A nanobody against an SH3 domain-containing protein from Sordariales

The surface this nanobody covered, on an SH3 domain-containing protein from Sordariales, was a patchwork of loops and strands bearing aromatic rings and acidic side chains. All the structures and outcomes that follow came from computation, with nothing measured at the bench.

The target sequence: MKLTSTLTLALPLLTFATPLTLNTRDAGTAKTCSINSQAVVNCRAGPSRDYSIVRIAQPQQQLSIQCMLDGEPIDGEKAWGYIPSWDCWLSIRWTDLGCKRALPTCS

The starting nanobody: DVQLVESGGGLVQAGGSLRVSCAASGRTRSIPEMGWFRQAPGKEREFVAAIKIFLGITYYADSVKGRFTISRDSAKNTVYLQMNSLKPEDTAVYYCAAALRNSRSGDYSDSDFDYWGQGTQVTVSS

Computed backbone of the complex, before any changes:
């Protein structure tokens, strides 16, 4: 009479795999910015044209920019943004307007 | 282009401290990263420490971590290596190095650096 307890328990291991938190001074300040230029834009080892070109950004390319430092002015814009994935600096002159407003100073 | 001059080497007893300095001159505005290497007699030159100039991020070889500190004086284009708790195995010629490009991920070899100083001798006696 009534054998109704074969429990096939699939182990519901909800792996709470939190991503590895690589947080130095990002503090949720990294922003996706678009390149607003008709030509390619150089990303350099430092915040001026004296530094070696590390990577080249294409027009309309979206990049994650962490923070800004003042460097060589490009068309009157002193700010250069740091791109962590490329480890290089790109003039904020060539980014969308929202980018300029949203970024903290690198510390 | 870029000249590097080390100073501050010398003789020190085990457990002691020493600070070596590297003065950079010339086209220093093209240098995003500087570091220290060392070479003991009969051994290959090995990485000691590096600093990324703009973000101040530092890297150390495991053998010196916790004992050595790299730092920089931005006003003087000078990089320092403070060496504490010195051991006889720290005896070497210490070289300052400068790179035209940032090294990725902190895995350093001497081929990552473009300019080198003459070296300064550090001798740790027991």
């Amino acid at each position: 009479m009534k054998l109704t307890s074969t429990l096939t328990l699939a182990l519901p291991l909800l792996t709470f795999a939190t991503p590895l938190t690589l947080n130095t001074r990002d503090a949720g300040t990294a922003k996706t910015c678009s390149i607003n230029s008709q030509a390619v834009v150089n990303c350099r080892a430092g915040p001026s044209r004296d530094y070696s070109i590390v990577r080249i950004a294409q027009p309309q390319q979206q990049l994650s920019i962490q923070c800004m430092l003042d460097g060589e002015p490009i068309d009157g814009e002193k700010a250069w943004g740091y791109i962590p994935s490329w480890d290089c600096w790109l003039s904020i002159r060539w980014t969308d307007l929202g980018c300029k407003r949203a970024l903290p100073t690198c510390s | 282009d870029v000249q590097l001059v080390e100073s501050g080497g010398g003789l020190v007893q085990a457990g002691g401290s020493l600070r070596v300095s590297c003065a950079a001159s010339g086209r220093t505005r093209s240098i995003p990263e500087m570091g220290w290497f060392r070479q003991a007699p009969g051994k290959e030159r090995e990485f000691v420490a590096a600093i990324k100039i703009f973000l101040g991020i530092t890297y150390y070889a495991d053998s010196v971590k916790g004992r050595f500190t790299i730092s920089r004086d931005s006003a003087k284009n000078t990089v320092y290596l403070q060496m504490n708790s010195l051991k006889p195995e720290d005896t070497a010629v210490y070289y300052c190095a400068a790179a035209l490009r940032n090294s990725r991920s902190g895995d350093y070899s001497d081929s990552d650096f473009d300019y080198w100083g003459q070296g300064t001798q550090v001798t740790v006696s027991s």

Residues were numbered sequentially along each chain, without an antibody scheme. Each round was compared with the baseline, the best design up to that point.

Round 1. The R29N variant was predicted to associate with the target about as readily as the baseline, and was not kept. In CDR1, Arg29 had formed a salt bridge with target Asp50 and a backbone hydrogen bond to target Tyr51. Asparagine retained only the hydrogen bond, so the charge pair seemed dispensable.

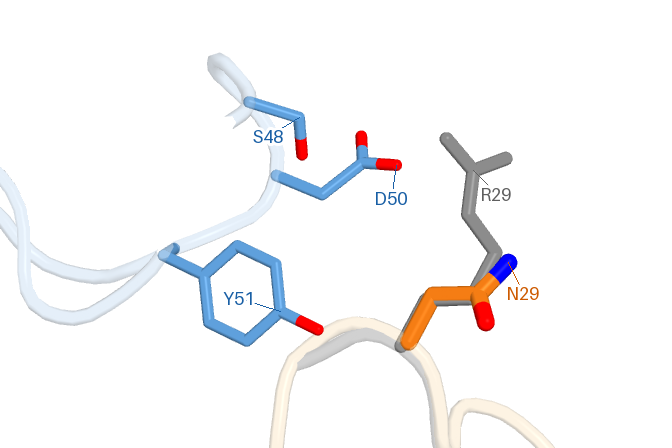
R29N near target Asp50 and Tyr51, with the old side chain gray, the new one orange and target residues blue. Only one of the repeated predictions is pictured each time, with dashes for its possible hydrogen bonds; only those that persist from model to model count as bonds in the text.

Round 2. One would expect the L55Y variant to bind far more weakly than the baseline. Leu55, in CDR2, had nestled against target Tyr82, Trp89 and Cys106. With tyrosine, the nanobody could not be placed reliably, perhaps because a rigid, polar-tipped ring was too much for that hydrophobic patch.

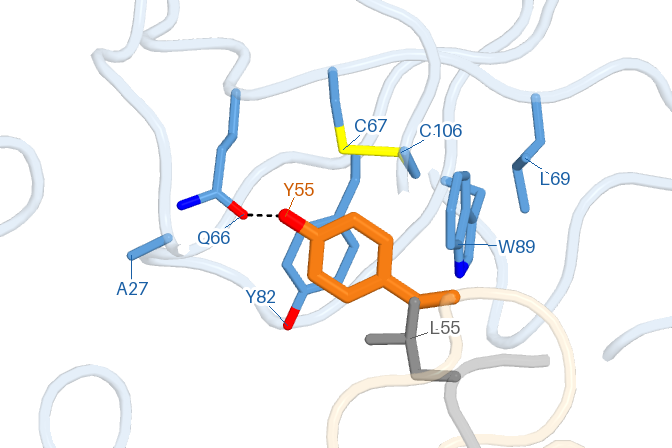
L55Y with target Tyr82, Trp89 and Cys106.

Round 3. Under I31M/L55F/L100P, predicted affinity fell sharply. Ile31 in CDR1 had only grazed target Tyr51, as Leu100 in CDR3 had grazed target Ala45 and Ser52. No dependable complex emerged. Another ring at position 55 was one suspect, but proline could equally have distorted CDR3.

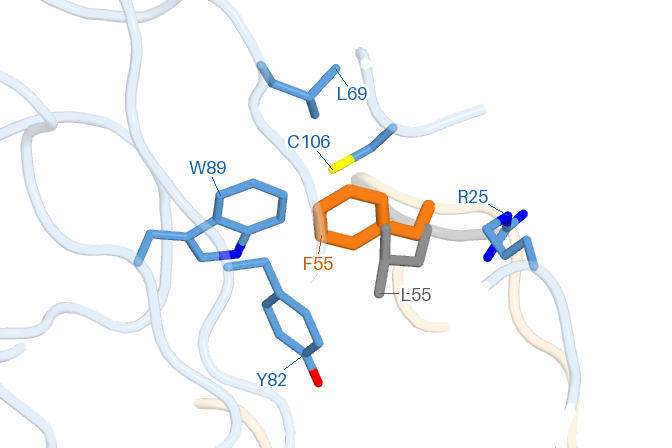
L55F laid onto the earlier design's pose, beside target Tyr82, Trp89 and Cys106.

Round 4. Our model estimated that L55R diminished binding. Arginine preserved leucine's three contacts, added target Cys67 and hydrogen-bonded to target Gln66. Its flexible stem could apparently fit, but bringing a charge into hydrophobic surroundings may have cost more than the new contacts returned.

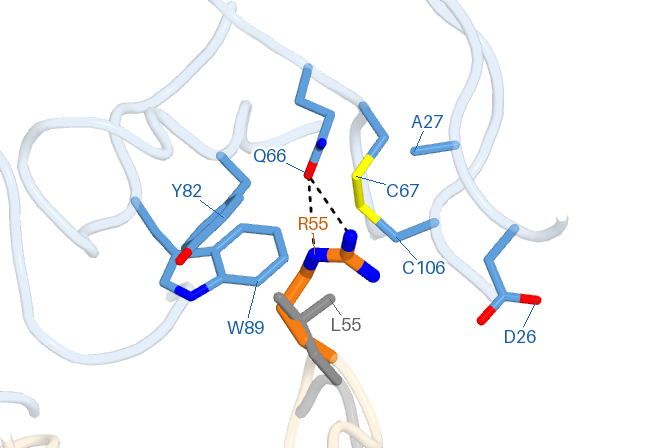
L55R with target Gln66, Cys67, Tyr82 and Trp89.

Round 5. The I31R complex was modelled as much less tight than the baseline. Ile31 had hardly met target Tyr51, yet arginine left the binding geometry uncertain. So faint a contact could not explain the loss; isoleucine may have been supporting CDR1 itself.

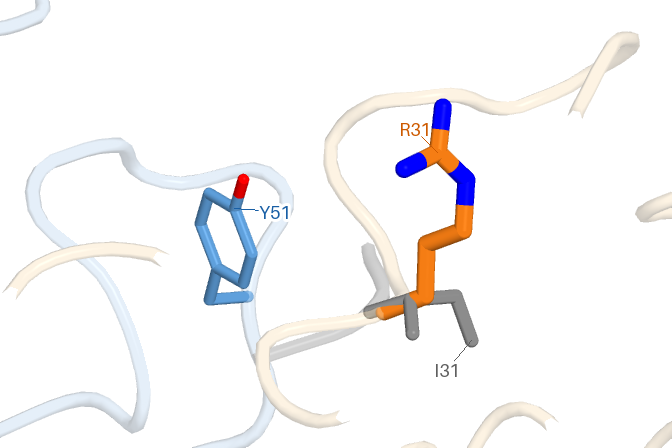
I31R beside target Tyr51.

Round 6. Variant P32I behaved, in prediction, as a weaker binder. Isoleucine lay against target Ala45 and Tyr51 as proline had, but the nanobody shifted. Its Asn102 gained a hydrogen bond to target Asp87, while its Phe54 lost touch with target Leu69. Proline's rigidity had probably helped position CDR1.

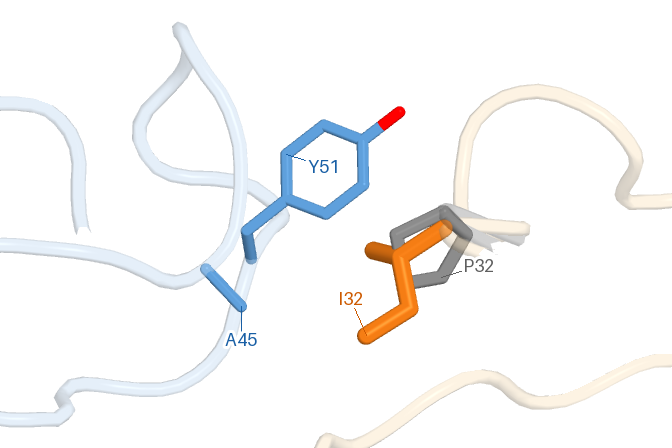
P32I with target Ala45 and Tyr51, the old binder laid onto the new pose.

Round 7. The R29N/S30I/N102G variant was predicted to associate more readily, and became the baseline. Asn29 again kept only the backbone bond to target Tyr51. Ile30 rested against target Asp50, which serine had merely brushed. In CDR3, Gly102 gave up asparagine's faint contacts with target Ala45 and Asp87, while the binder's Arg104 settled against target Trp86, near the like charge of target Arg55. R29N alone had been neutral, which pointed toward the other substitutions without separating them.

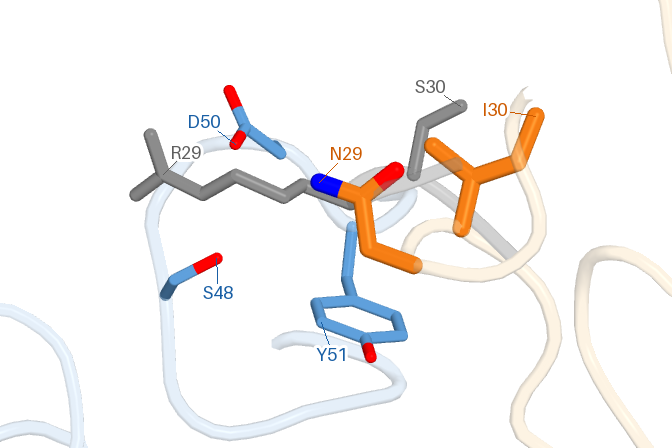
R29N/S30I near target Asp50 and Tyr51.

Round 8. One would expect G56Y to weaken binding. Neither glycine nor tyrosine held a steady target contact from this CDR2 position, and the binder's Arg104 left target Trp86. The local contacts offered no explanation, though the loop may have needed glycine's backbone freedom.

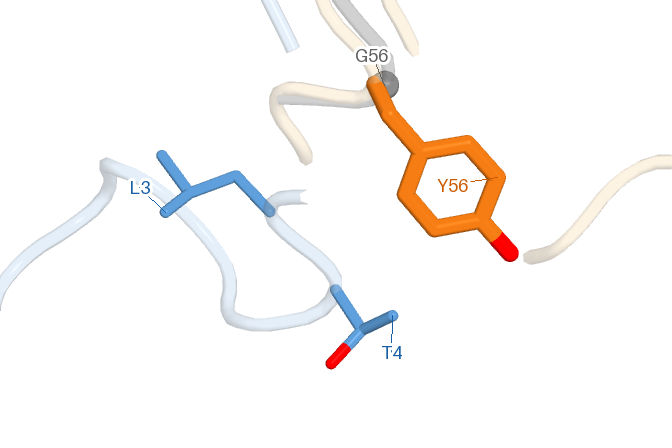
G56Y near target Leu3 and Thr4, the old binder laid onto the new pose.

Round 9. Under I30V, computed affinity held roughly steady, and Ile30 stayed. Valine also leaned on target Asp50, so either branched side chain seemed adequate. The binder's Arg104 again left target Trp86, suggesting that this contact mattered little.

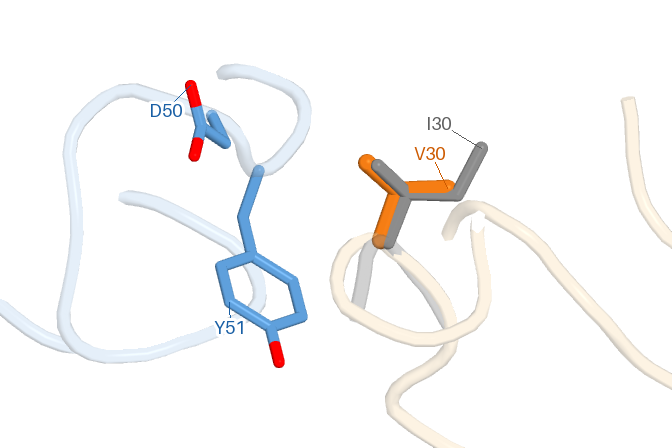
I30V with target Asp50 and Tyr51.

Round 10. Our model estimated that S103G boosted binding, and it joined the baseline. In CDR3, Ser103 had only skimmed target Asp87, whereas Gly103 formed a backbone hydrogen bond to it. The binder's Arg104 made one too, moving away from target Arg55 and Trp86, and the binder's Lys52 added close packing to its salt bridge with that aspartate. Glycine probably let the loop bend close enough to offer its backbone.

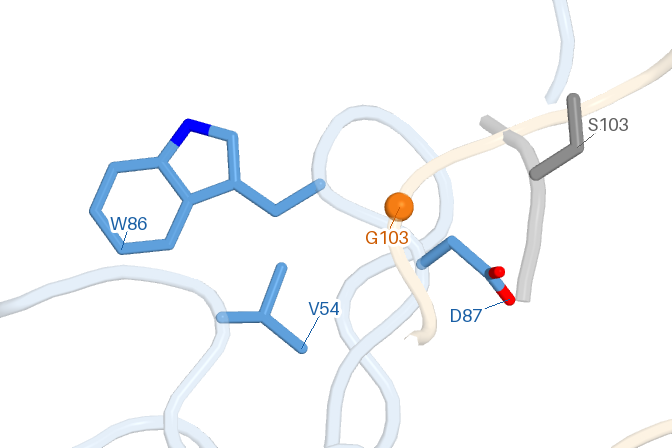
S103G near target Trp86 and Asp87, the old binder laid onto the new pose.

Round 11. The L55P complex was predicted to be far less tight than the baseline, and had no well-defined arrangement. Proline likely lacked leucine's reach toward target Tyr82, Trp89 and Cys106, and may also have strained the CDR2 backbone.

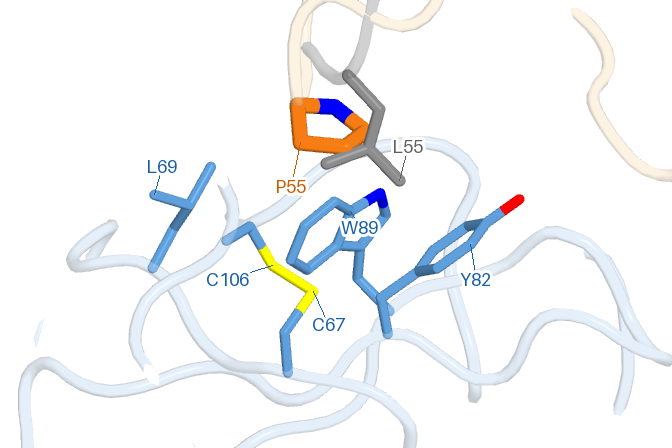
L55P with target Tyr82, Trp89 and Cys106.

Round 12. Variant P32N/K52S/L55F was modelled as a severely compromised binder, with no trustworthy placement. It replaced the proline against target Ala45 and Tyr51, the CDR2 lysine paired with target Asp87, and the leucine in the hydrophobic patch. Serine could not supply lysine's charge, but any of the three might have been responsible.

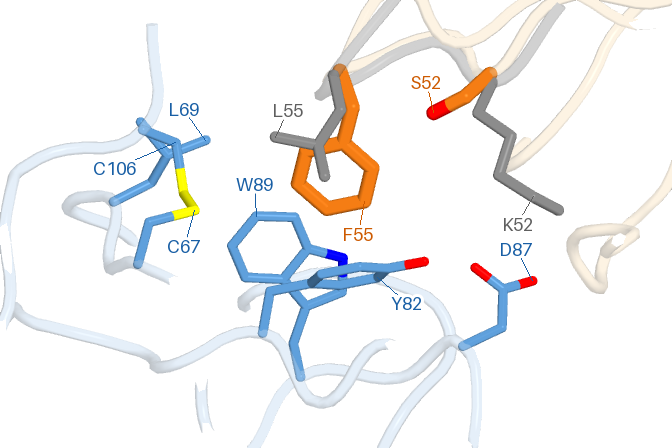
K52S/L55F laid onto the earlier design's pose, near target Tyr82, Asp87 and Trp89.

Round 13. The P32R/F54S/L100T variant was predicted to associate far less readily, and its position on the target was unresolved. In CDR2, Phe54 had touched target Gly46, Pro47, Tyr51, Leu69 and Trp89, a span serine could hardly cover. That was a plausible cause, although losing the binder's Pro32 and Leu100 could have contributed.

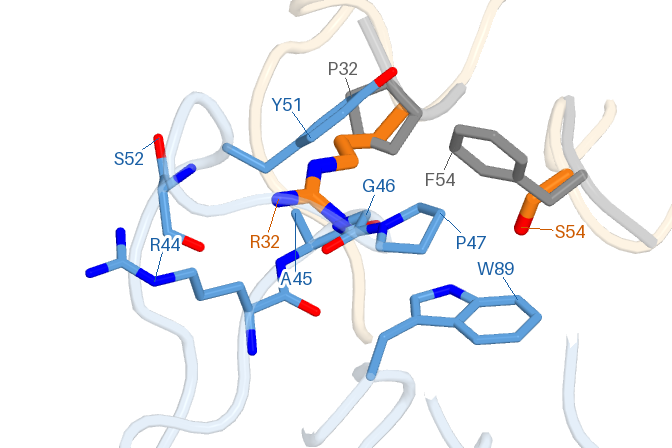
P32R/F54S laid onto the earlier design's pose, near target Ala45, Pro47, Tyr51 and Trp89.

Round 14. One would expect the N29R/G102T/R104G variant to bind much more weakly. Arg29 recovered the salt bridge with target Asp50. Thr102 pressed against target Asp87 and hydrogen-bonded to it, including its backbone, where glycine had made only glancing contact. Gly104, however, lost arginine's backbone bond to that aspartate. The gains did not explain the outcome; a less favorable CDR3 shape might have.

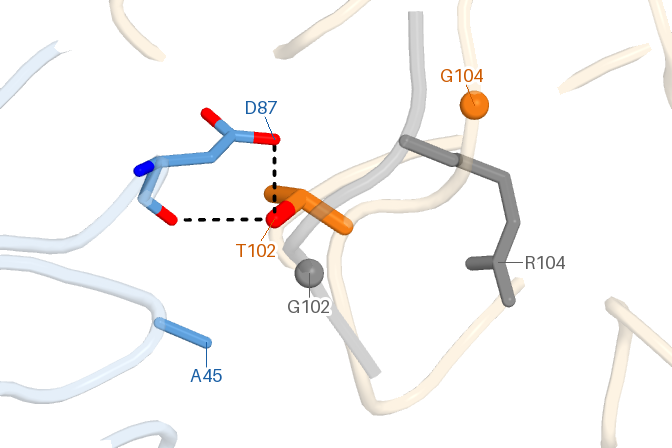
G102T/R104G with target Ala45 and Asp87, the old binder laid onto the new pose.

Round 15. Under G102F, predicted affinity dropped steeply, and no reliable binding mode remained. Gly102 had sat lightly against target Ala45, Val54 and Asp87. A phenyl ring probably found too little room there, or kept CDR3 from bending as before.

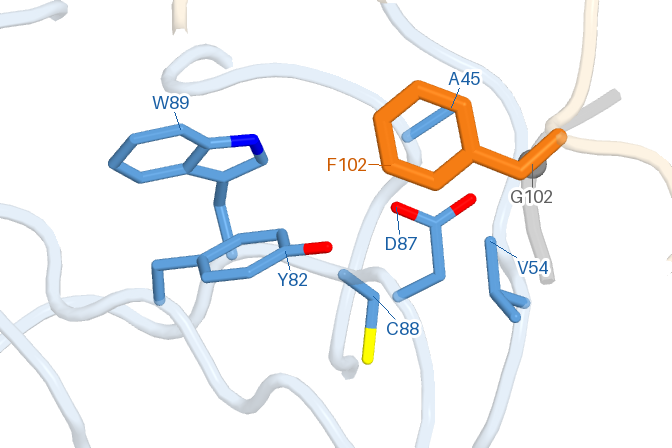
G102F laid onto the earlier design's pose, near target Ala45, Val54 and Asp87.

Round 16. Our model estimated that S105F strengthened binding, and it was carried forward. Further along CDR3, Ser105 had made no lasting target contact, while phenylalanine lay against target Trp86 and Asp87. The ring presumably covered tryptophan surface that serine could not reach.

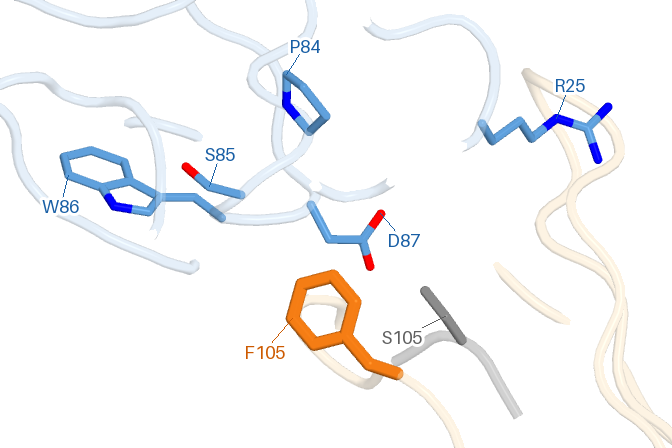
S105F with target Trp86 and Asp87.

Round 17. The G103S complex was computed to be much less tight than the baseline. Serine lost the backbone bond to target Asp87. The binder's Phe105 left target Trp86 and Asp87, and its Leu100 lost a backbone bond to target Ser52. New hydrogen bonds from the binder's Arg101 and Arg104, to the backbones of target Ile53 and Ser85 respectively, did not compensate. Glycine appeared to organize the whole loop.

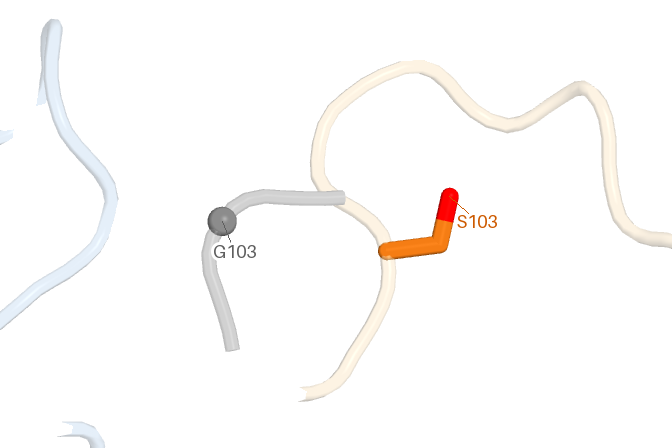
G103S with the old binder laid onto the new pose and no target residue close enough to draw.

The best design was therefore that of round 16, carrying R29N/S30I/N102G/S103G/S105F. It was predicted to bind far better than the starting nanobody, with a confidently modelled interface.

Its sequence: DVQLVESGGGLVQAGGSLRVSCAASGRTNIIPEMGWFRQAPGKEREFVAAIKIFLGITYYADSVKGRFTISRDSAKNTVYLQMNSLKPEDTAVYYCAAALRGGRFGDYSDSDFDYWGQGTQVTVSS

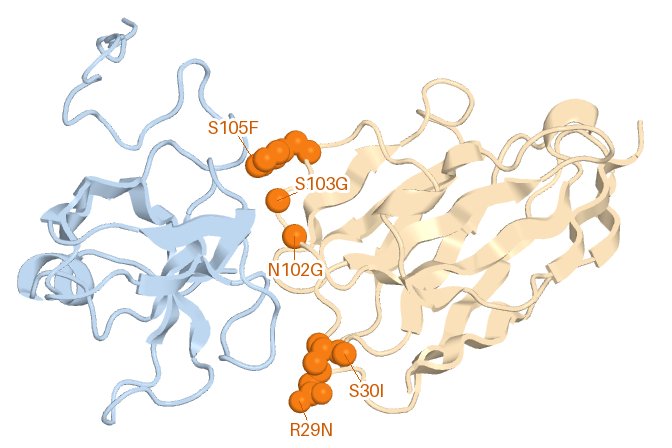
The final complex, with the target pale blue, the binder pale orange and side chains that differ from the start as orange spheres.

What, then, did this target want? The predictions favored a hydrophobic center in CDR2, with Phe54 spanning target Pro47, Tyr51, Leu69 and Trp89, and Leu55 against target Tyr82, Trp89 and Cys106. In CDR1 they favored rigid Pro32 beside target Tyr51 and a branched side chain at position 30 against target Asp50, with no need for a charge at 29. Around target Asp87, they favored the binder's positive Lys52, a small residue at 102 and glycine at 103 to present the backbone, followed by aromatic Phe105 against target Trp86. The roles of Lys52 and Phe54 were inferred mainly from contacts, since neither was changed alone. The predictions argued against rings, charge or proline at binder position 55, arginine at 31, bulk at 56 or 102, and even a serine at 103.